# Side-chain requirements of a minibinder for a bacterial PAS domain-containing protein

The target was a bacterial PAS domain-containing protein.

Target sequence: MVDESVIDAFQMMWGKFPEGVMLIDKSRHILAVNAACATLGFAEGMICSKMGSPESHRGCLANKALAEQKAKFRKISMDGKEFVSFWVPVVGQDNIFLHFTVGMMVDYGICEETIEN

Starting binder sequence: STYTAKTFEEFKAIVAEIARRNGGRLTEEQLEKIAAIAWQDAEPGEPFVFDEADVLDHLRNQGLLQ

Predicted starting complex, target first:
Amino acid sequence: MVDESVIDAFQMMWGKFPEGVMLIDKSRHILAVNAACATLGFAEGMICSKMGSPESHRGCLANKALAEQKAKFRKISMDGKEFVSFWVPVVGQDNIFLHFTVGMMVDYGICEETIEN
Amino acid sequence: STYTAKTFEEFKAIVAEIARRNGGRLTEEQLEKIAAIAWQDAEPGEPFVFDEADVLDHLRNQGLLQ
Repeated sequence: MVDESVIDAFQMMWGKFPEGVMLIDKSRHILAVNAACATLGFAEGMICSKMGSPESHRGCLANKALAEQKAKFRKISMDGKEFVSFWVPVVGQDNIFLHFTVGMMVDYGICEETIEN
Repeated sequence: STYTAKTFEEFKAIVAEIARRNGGRLTEEQLEKIAAIAWQDAEPGEPFVFDEADVLDHLRNQGLLQ
């Protein structure tokens, strides 16, 4: 069981982020998802390690991130596009990490260098 | 001890044996869950090389050892 205050903080910081973000415990239960992630069909209470095959989950850095208490990332190149997946431990929560992939829902290849304040 | 597993099923069998030798008897559900979590450490497309200590750490983190 995770403190509700951690869930509230997660939604406060990530709720408007344009990529899907999940808050996950070491047993791979999804504790929270932001709105972008919810549009992909992910929800609190799911077990992310049961989605797909064991082979499709190779190369996950969650175990290392939690053991070292240090953010990990892995770049994936596919079809001329690059994605970066992140596994980020939560301060003060030894068994909880954030997981998100940059480039999954947003096309950064269309660079919007127009500065809109 | 250092082990090598080429498949998830081989890995699961090794995890079950390590657990048994260390006083843990896992249900099939527990074995599947812990093996799936630990298997994520494996590099894609390569045999998984690991040692007993790594498996024991996973078992302890899941509360499956005394």

All structures and effects on binding described here were predicted computationally, and none was measured in the laboratory.

## The second helix and its adjoining loop

The first trial introduced Q40E into the binder's second helix, where Q40 lay against target H57 and C60 and formed backbone hydrogen bonds with G59 and C60. The edit was predicted to stabilize the complex. E40 kept the bond to G59 and the packing against C60 while adding a salt bridge to target R28, and binder Q62 gained a hydrogen bond to the backbone of target K26. Glutamate is close to glutamine in size, so its charge pairing with arginine was the likely benefit. The variant became the parent sequence, the best design so far and the basis for further edits.

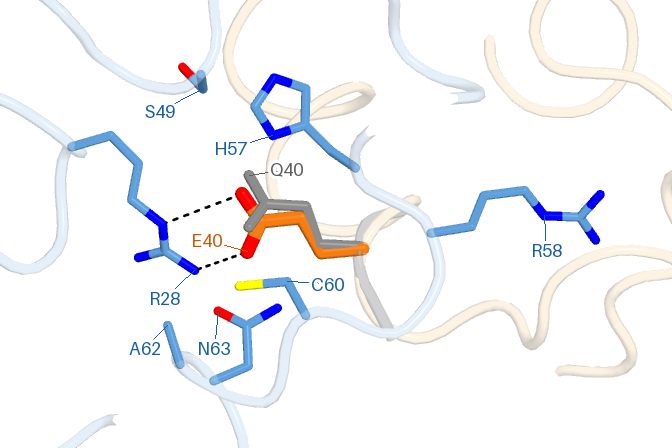
Q40E, with the old side chain in gray, the new one in orange, and target residues including R28, H57 and C60 in blue. Dashes in these pictures mark polar contacts in a single prediction; some don't hold up in repeat predictions, and the text doesn't count them.

The second trial, E43D, shortened a loop residue that formed a salt bridge with target R74 and a backbone hydrogen bond to R58. The variant behaved in the prediction as a severely compromised binder and was discarded. It could not be placed reliably on the target. Since aspartate preserves the charge, the extra reach of glutamate toward R74 may have been what mattered.

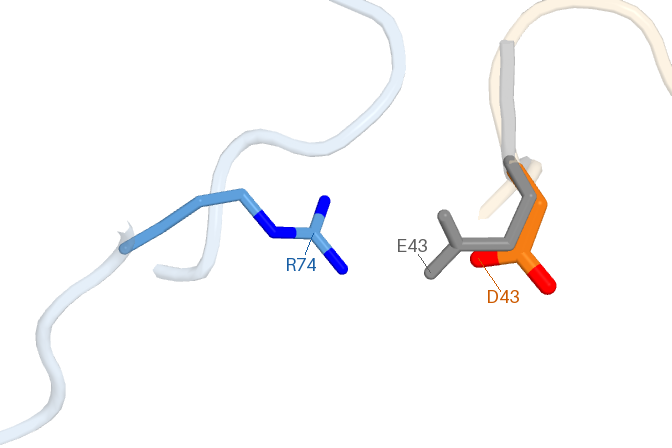
E43D near target R74, with the variant superimposed on the earlier design's pose.

The edit A36L enlarged a second-helix residue that had no consistent contact with the target. The resulting complex was predicted to bind more tightly than that of the parent sequence, and the edit was retained. L36 rested against target S49 and P54, suggesting that leucine covered a patch, including the nonpolar proline ring, that alanine was too short to reach.

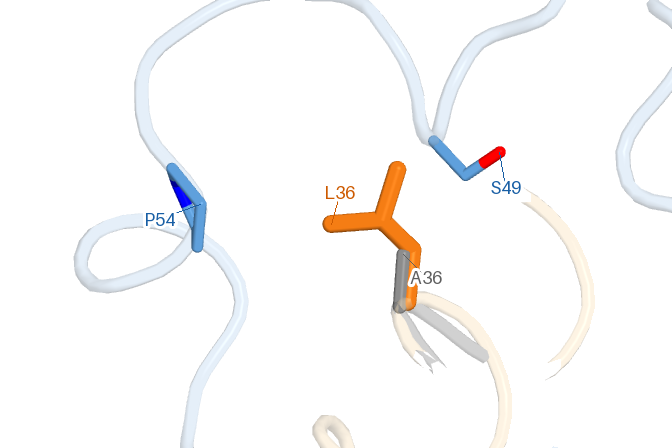
A36L beside target S49 and P54.

The fourth trial combined E29D, D41L and F48A. In the second helix, E29 formed a salt bridge with target K50 and D41 a hydrogen bond with target N63, while F48, in the binder's second strand, only grazed target R58. Introducing these edits was predicted to weaken binding greatly, and none was kept. No dependable binding arrangement emerged. A shortened acid, a lost hydrogen-bonding group or a missing aromatic ring could each have contributed, but the trial did not separate them.

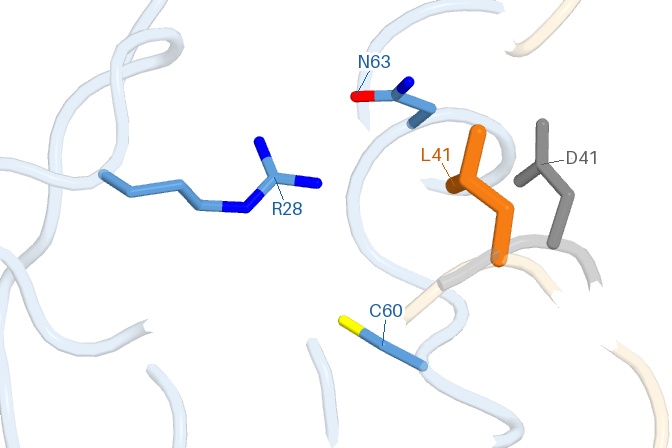
D41L with target R28, C60 and N63.

I37L, E43I and P44R were then made together. Binder I37, in the second helix, touched target S27 and R28 and made a backbone hydrogen bond to N63. In the loop, E43 engaged target R58 and R74, and P44 lay against target R58 and G59. Following these edits, the binder was expected to bind far less tightly, and the set was rejected. Its position on the target was uncertain. Removing an acid and adding an arginine near two target arginines was plausibly unfavorable, although no single edit could be blamed.

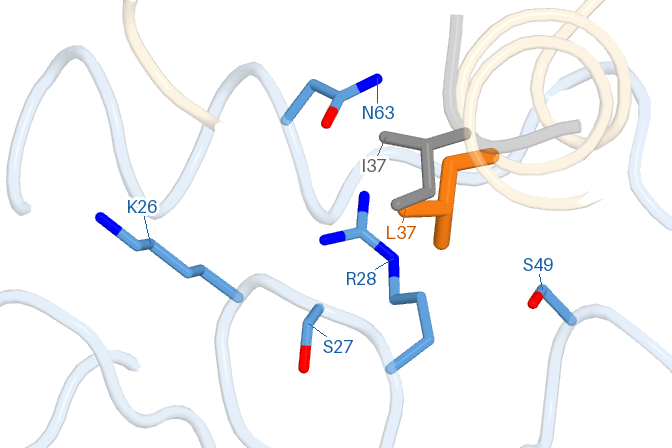
I37L near target S27, R28 and N63, with the variant overlaid on the earlier design's pose.

The sixth trial, W39T, replaced a second-helix tryptophan that packed against target P54 and R58 and hydrogen-bonded to the P54 backbone. The model indicated strongly impaired binding, so W39 stayed. T39 touched only R58. Binder I37 lost target S27 and binder P44 lost target G59, and new contacts from L36 to target K50 and from F48 to target R58 did not compensate. A small threonine probably could not span P54 and R58 as the broad indole ring had.

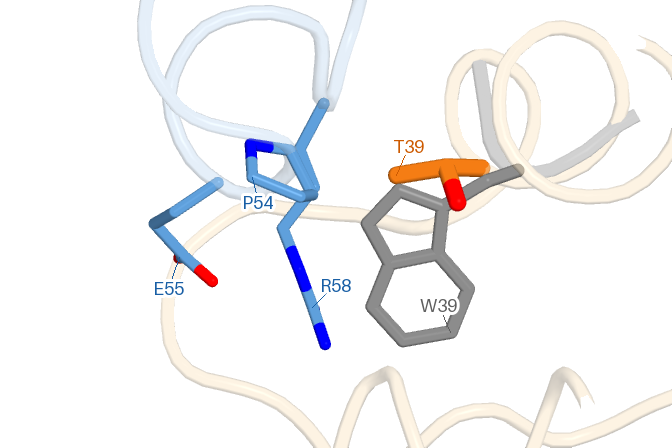
W39T with target P54, E55 and R58.

G45D placed an acid at a loop position that only brushed target R58. The edit left the predicted stability of the complex essentially unchanged and was not adopted. D45 was just as marginal a contact, and binder P44 no longer touched target G59. No salt bridge formed, suggesting that a negative charge merely in the vicinity of an arginine offered little.

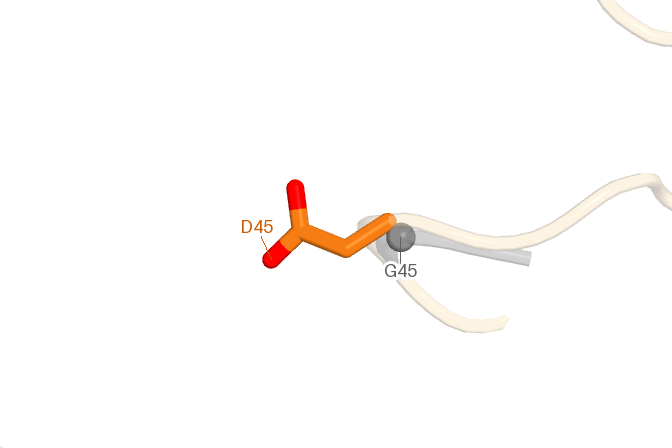
G45D, with no target residue close enough to be drawn.

The eighth trial, D41A, removed the second-helix carboxylate at the position that hydrogen-bonded to target N63. The variant was modelled as a much poorer binder and was set aside. As with the earlier combination containing D41L, no reliable complex was obtained. Changing this position alone was therefore enough for a large predicted loss, probably because neither alanine nor leucine has a side chain able to bond with the asparagine amide.

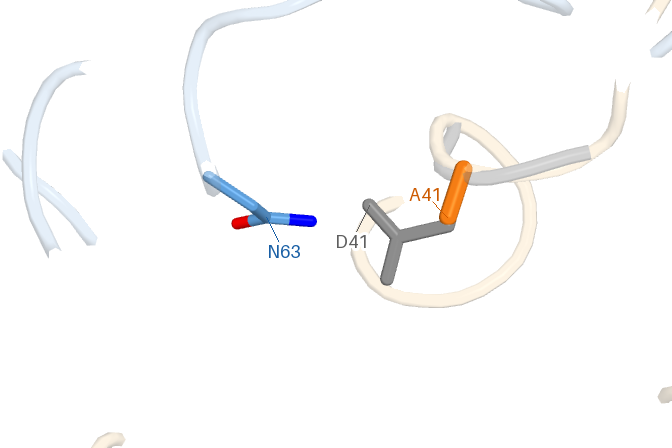
D41A beside target N63.

## The third helix and the contacts around target R28 and R58

N61E altered a residue in the binder's third helix that made a backbone hydrogen bond to target K26. The variant was computed to bind less tightly than the parent sequence and was dropped. E61 preserved the backbone bond but formed no salt bridge with the lysine. The contacts did not explain the loss.

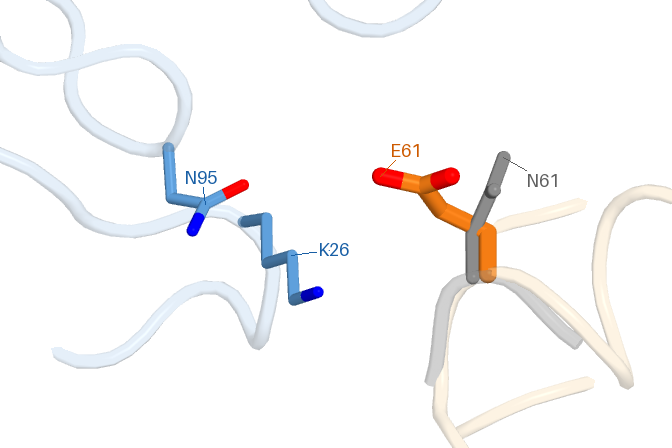
N61E with target K26 and N95.

The tenth trial, E40D, shortened the acid that paired with target R28, bonded to the G59 backbone and lay against C60. With this edit, binding was predicted to stay about the same, and E40 remained in the parent sequence. D40 reproduced all of those interactions. In contrast to binder position 43, this site appeared to depend on negative charge more than on side-chain length.

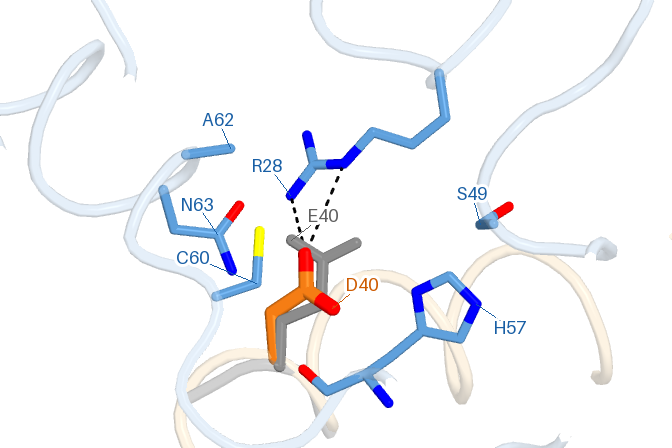
E40D among target residues including R28, H57 and C60.

A42Y put a large aromatic side chain into the loop, where A42 sat against target R58 and shared a backbone hydrogen bond with G59. After this edit, the binder was expected to hold the target far less tightly, and alanine was kept. The variant had no well-defined placement. A bond between backbones requires the chains to approach closely, which tyrosine may have obstructed.

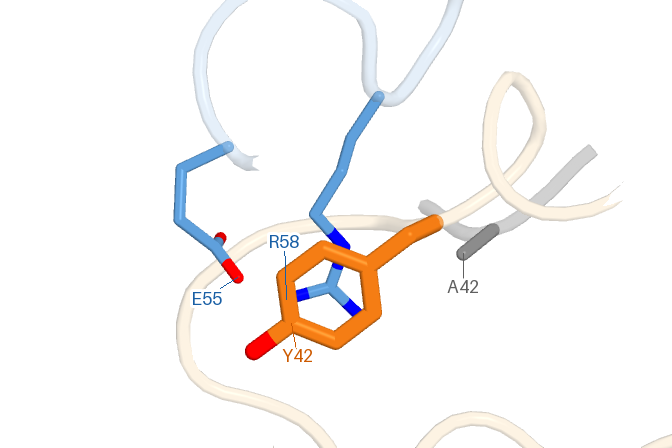
A42Y near target E55 and R58, with the variant superimposed on the earlier design's pose.

The twelfth trial joined the reversion E40Q to H58F and N61S in the third helix. Binder E40 had supplied the salt bridge to target R28, binder H58 the packing against target N63, and binder N61 the backbone bond to target K26. The model returned greatly impaired binding, and the parent sequence stood. Q40 recovered its original contacts but had only a hydrogen bond to R28. F58 made no persistent contact, S61 scarcely reached K26, and binder Q62 lost its bond to the K26 backbone. Given the first trial, the lost charge probably contributed, although the share of each edit was unresolved.

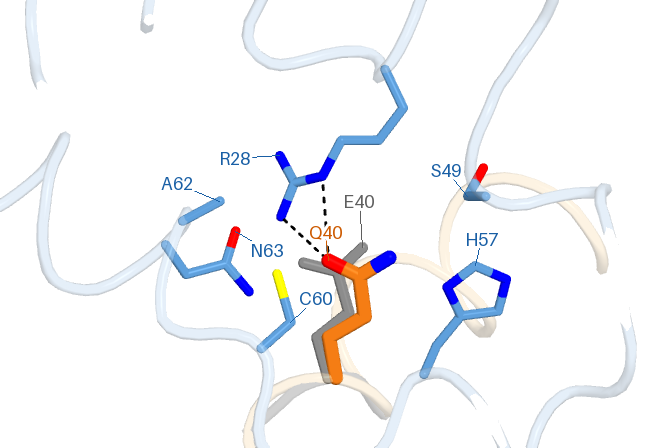
E40Q among target residues including R28, H57 and C60.

I37L was next examined alone, replacing the isoleucine that lay against target S27 and R28 and made a backbone hydrogen bond to N63. The edit was predicted to destabilize the complex and was not carried forward. L37 maintained the interactions with R28 and N63 but lost S27. As the two residues are isomers, the branching of isoleucine close to the backbone probably fitted this surface better. The loss was smaller than in the fifth trial, implying that E43I, P44R or both had added to it there.

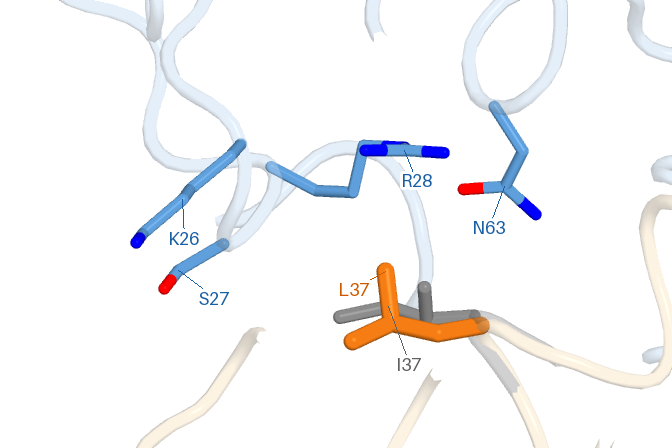
I37L with target K26, S27, R28 and N63.

## The periphery of the interface

The fourteenth trial, K33L, changed a second-helix lysine in glancing contact with target S27 and H29. The variant behaved computationally as an improved binder and became the parent sequence. L33 only skimmed target S27, I47 and S49, but binder L36, one helical turn away, now also packed against target K50. The benefit may have come from that adjustment, or from removing a positive charge near a basic surface.

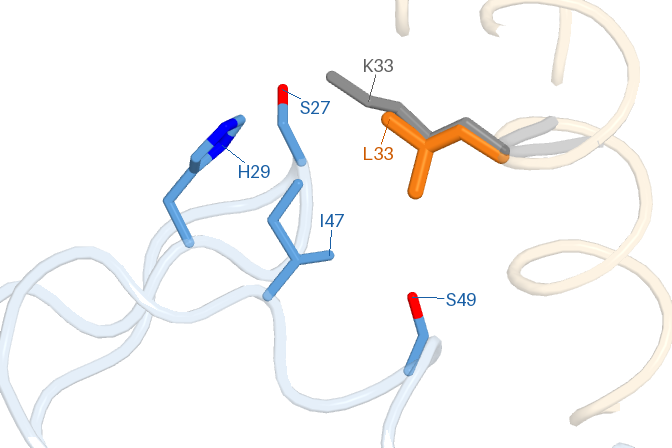
K33L with target S27, H29, I47 and S49.

The following trial combined I34V in the second helix with F48Y and D51E in the second strand. Neither I34 nor D51 touched the target consistently, and F48 lay at the fringe of target R58. The complex was predicted to bind more tightly than that of the parent sequence, and all three edits were retained. V34 and E51 still lacked stable contacts, Y48 remained marginal, and binder P44 lost its contact with target G59. These contacts did not account for the gain, which could not be assigned to any one edit.

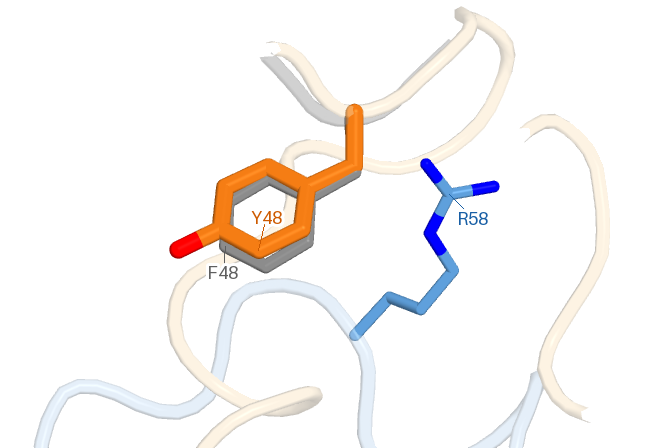
F48Y beside target R58.

G24A added a methyl group at a binder loop position with no sustained target contact. Binding was predicted to remain about the same on its introduction, and glycine was kept. A24 likewise did not engage the target, consistent with a position that contributed little to the interface.

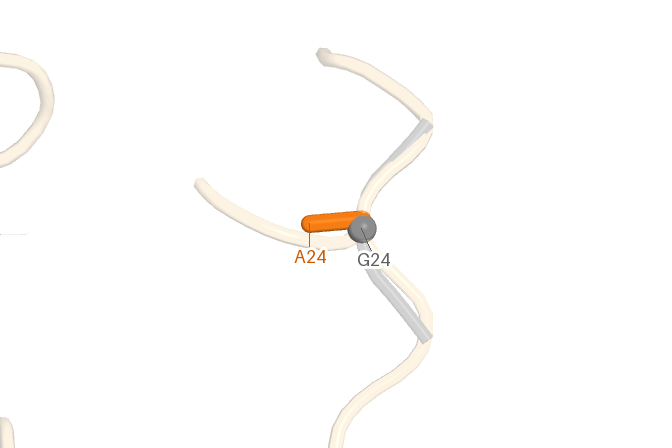
G24A, with no target residue near enough to be shown.

## The interface as a whole

The best design carried K33L, I34V, A36L, Q40E, F48Y and D51E. It was predicted to bind far better than the starting design, and its interface was modelled with confidence.

Final binder sequence: STYTAKTFEEFKAIVAEIARRNGGRLTEEQLELVALIAWEDAEPGEPYVFEEADVLDHLRNQGLLQ

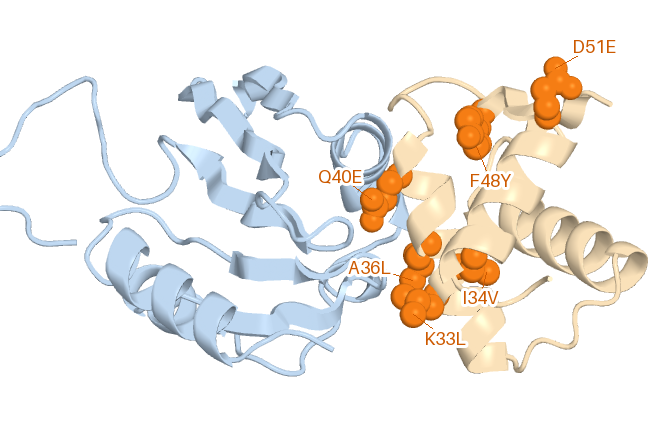
The final complex, with the target in pale blue, the binder in pale orange, and side chains that differ from the start as orange spheres.

Overall, the predictions favored a binder whose second helix and adjoining loop presented well-placed acids to a basic, polar surface. These were glutamate or aspartate at position 40 for target R28, aspartate at 41 for target N63, and glutamate at 43 for target R74. They also favored leucine at 36 over target S49, K50 and P54, isoleucine at 37 against target S27 and R28, and tryptophan at 39 across target P54 and R58. A small residue suited position 42 beside the target backbone, and leucine was preferred to lysine at the peripheral position 33. Binder F8, E29, P44, E46, H58 and Q62 also contacted the target, but none was varied alone.

The predictions argued against shortening binder E43, making D41 nonpolar, replacing W39 with a small residue or placing a bulky ring at position 42, and less strongly against I37L and N61E. An added acid improved predicted binding only where it formed a salt bridge, and even conservative edits were costly where reach or shape appeared to matter.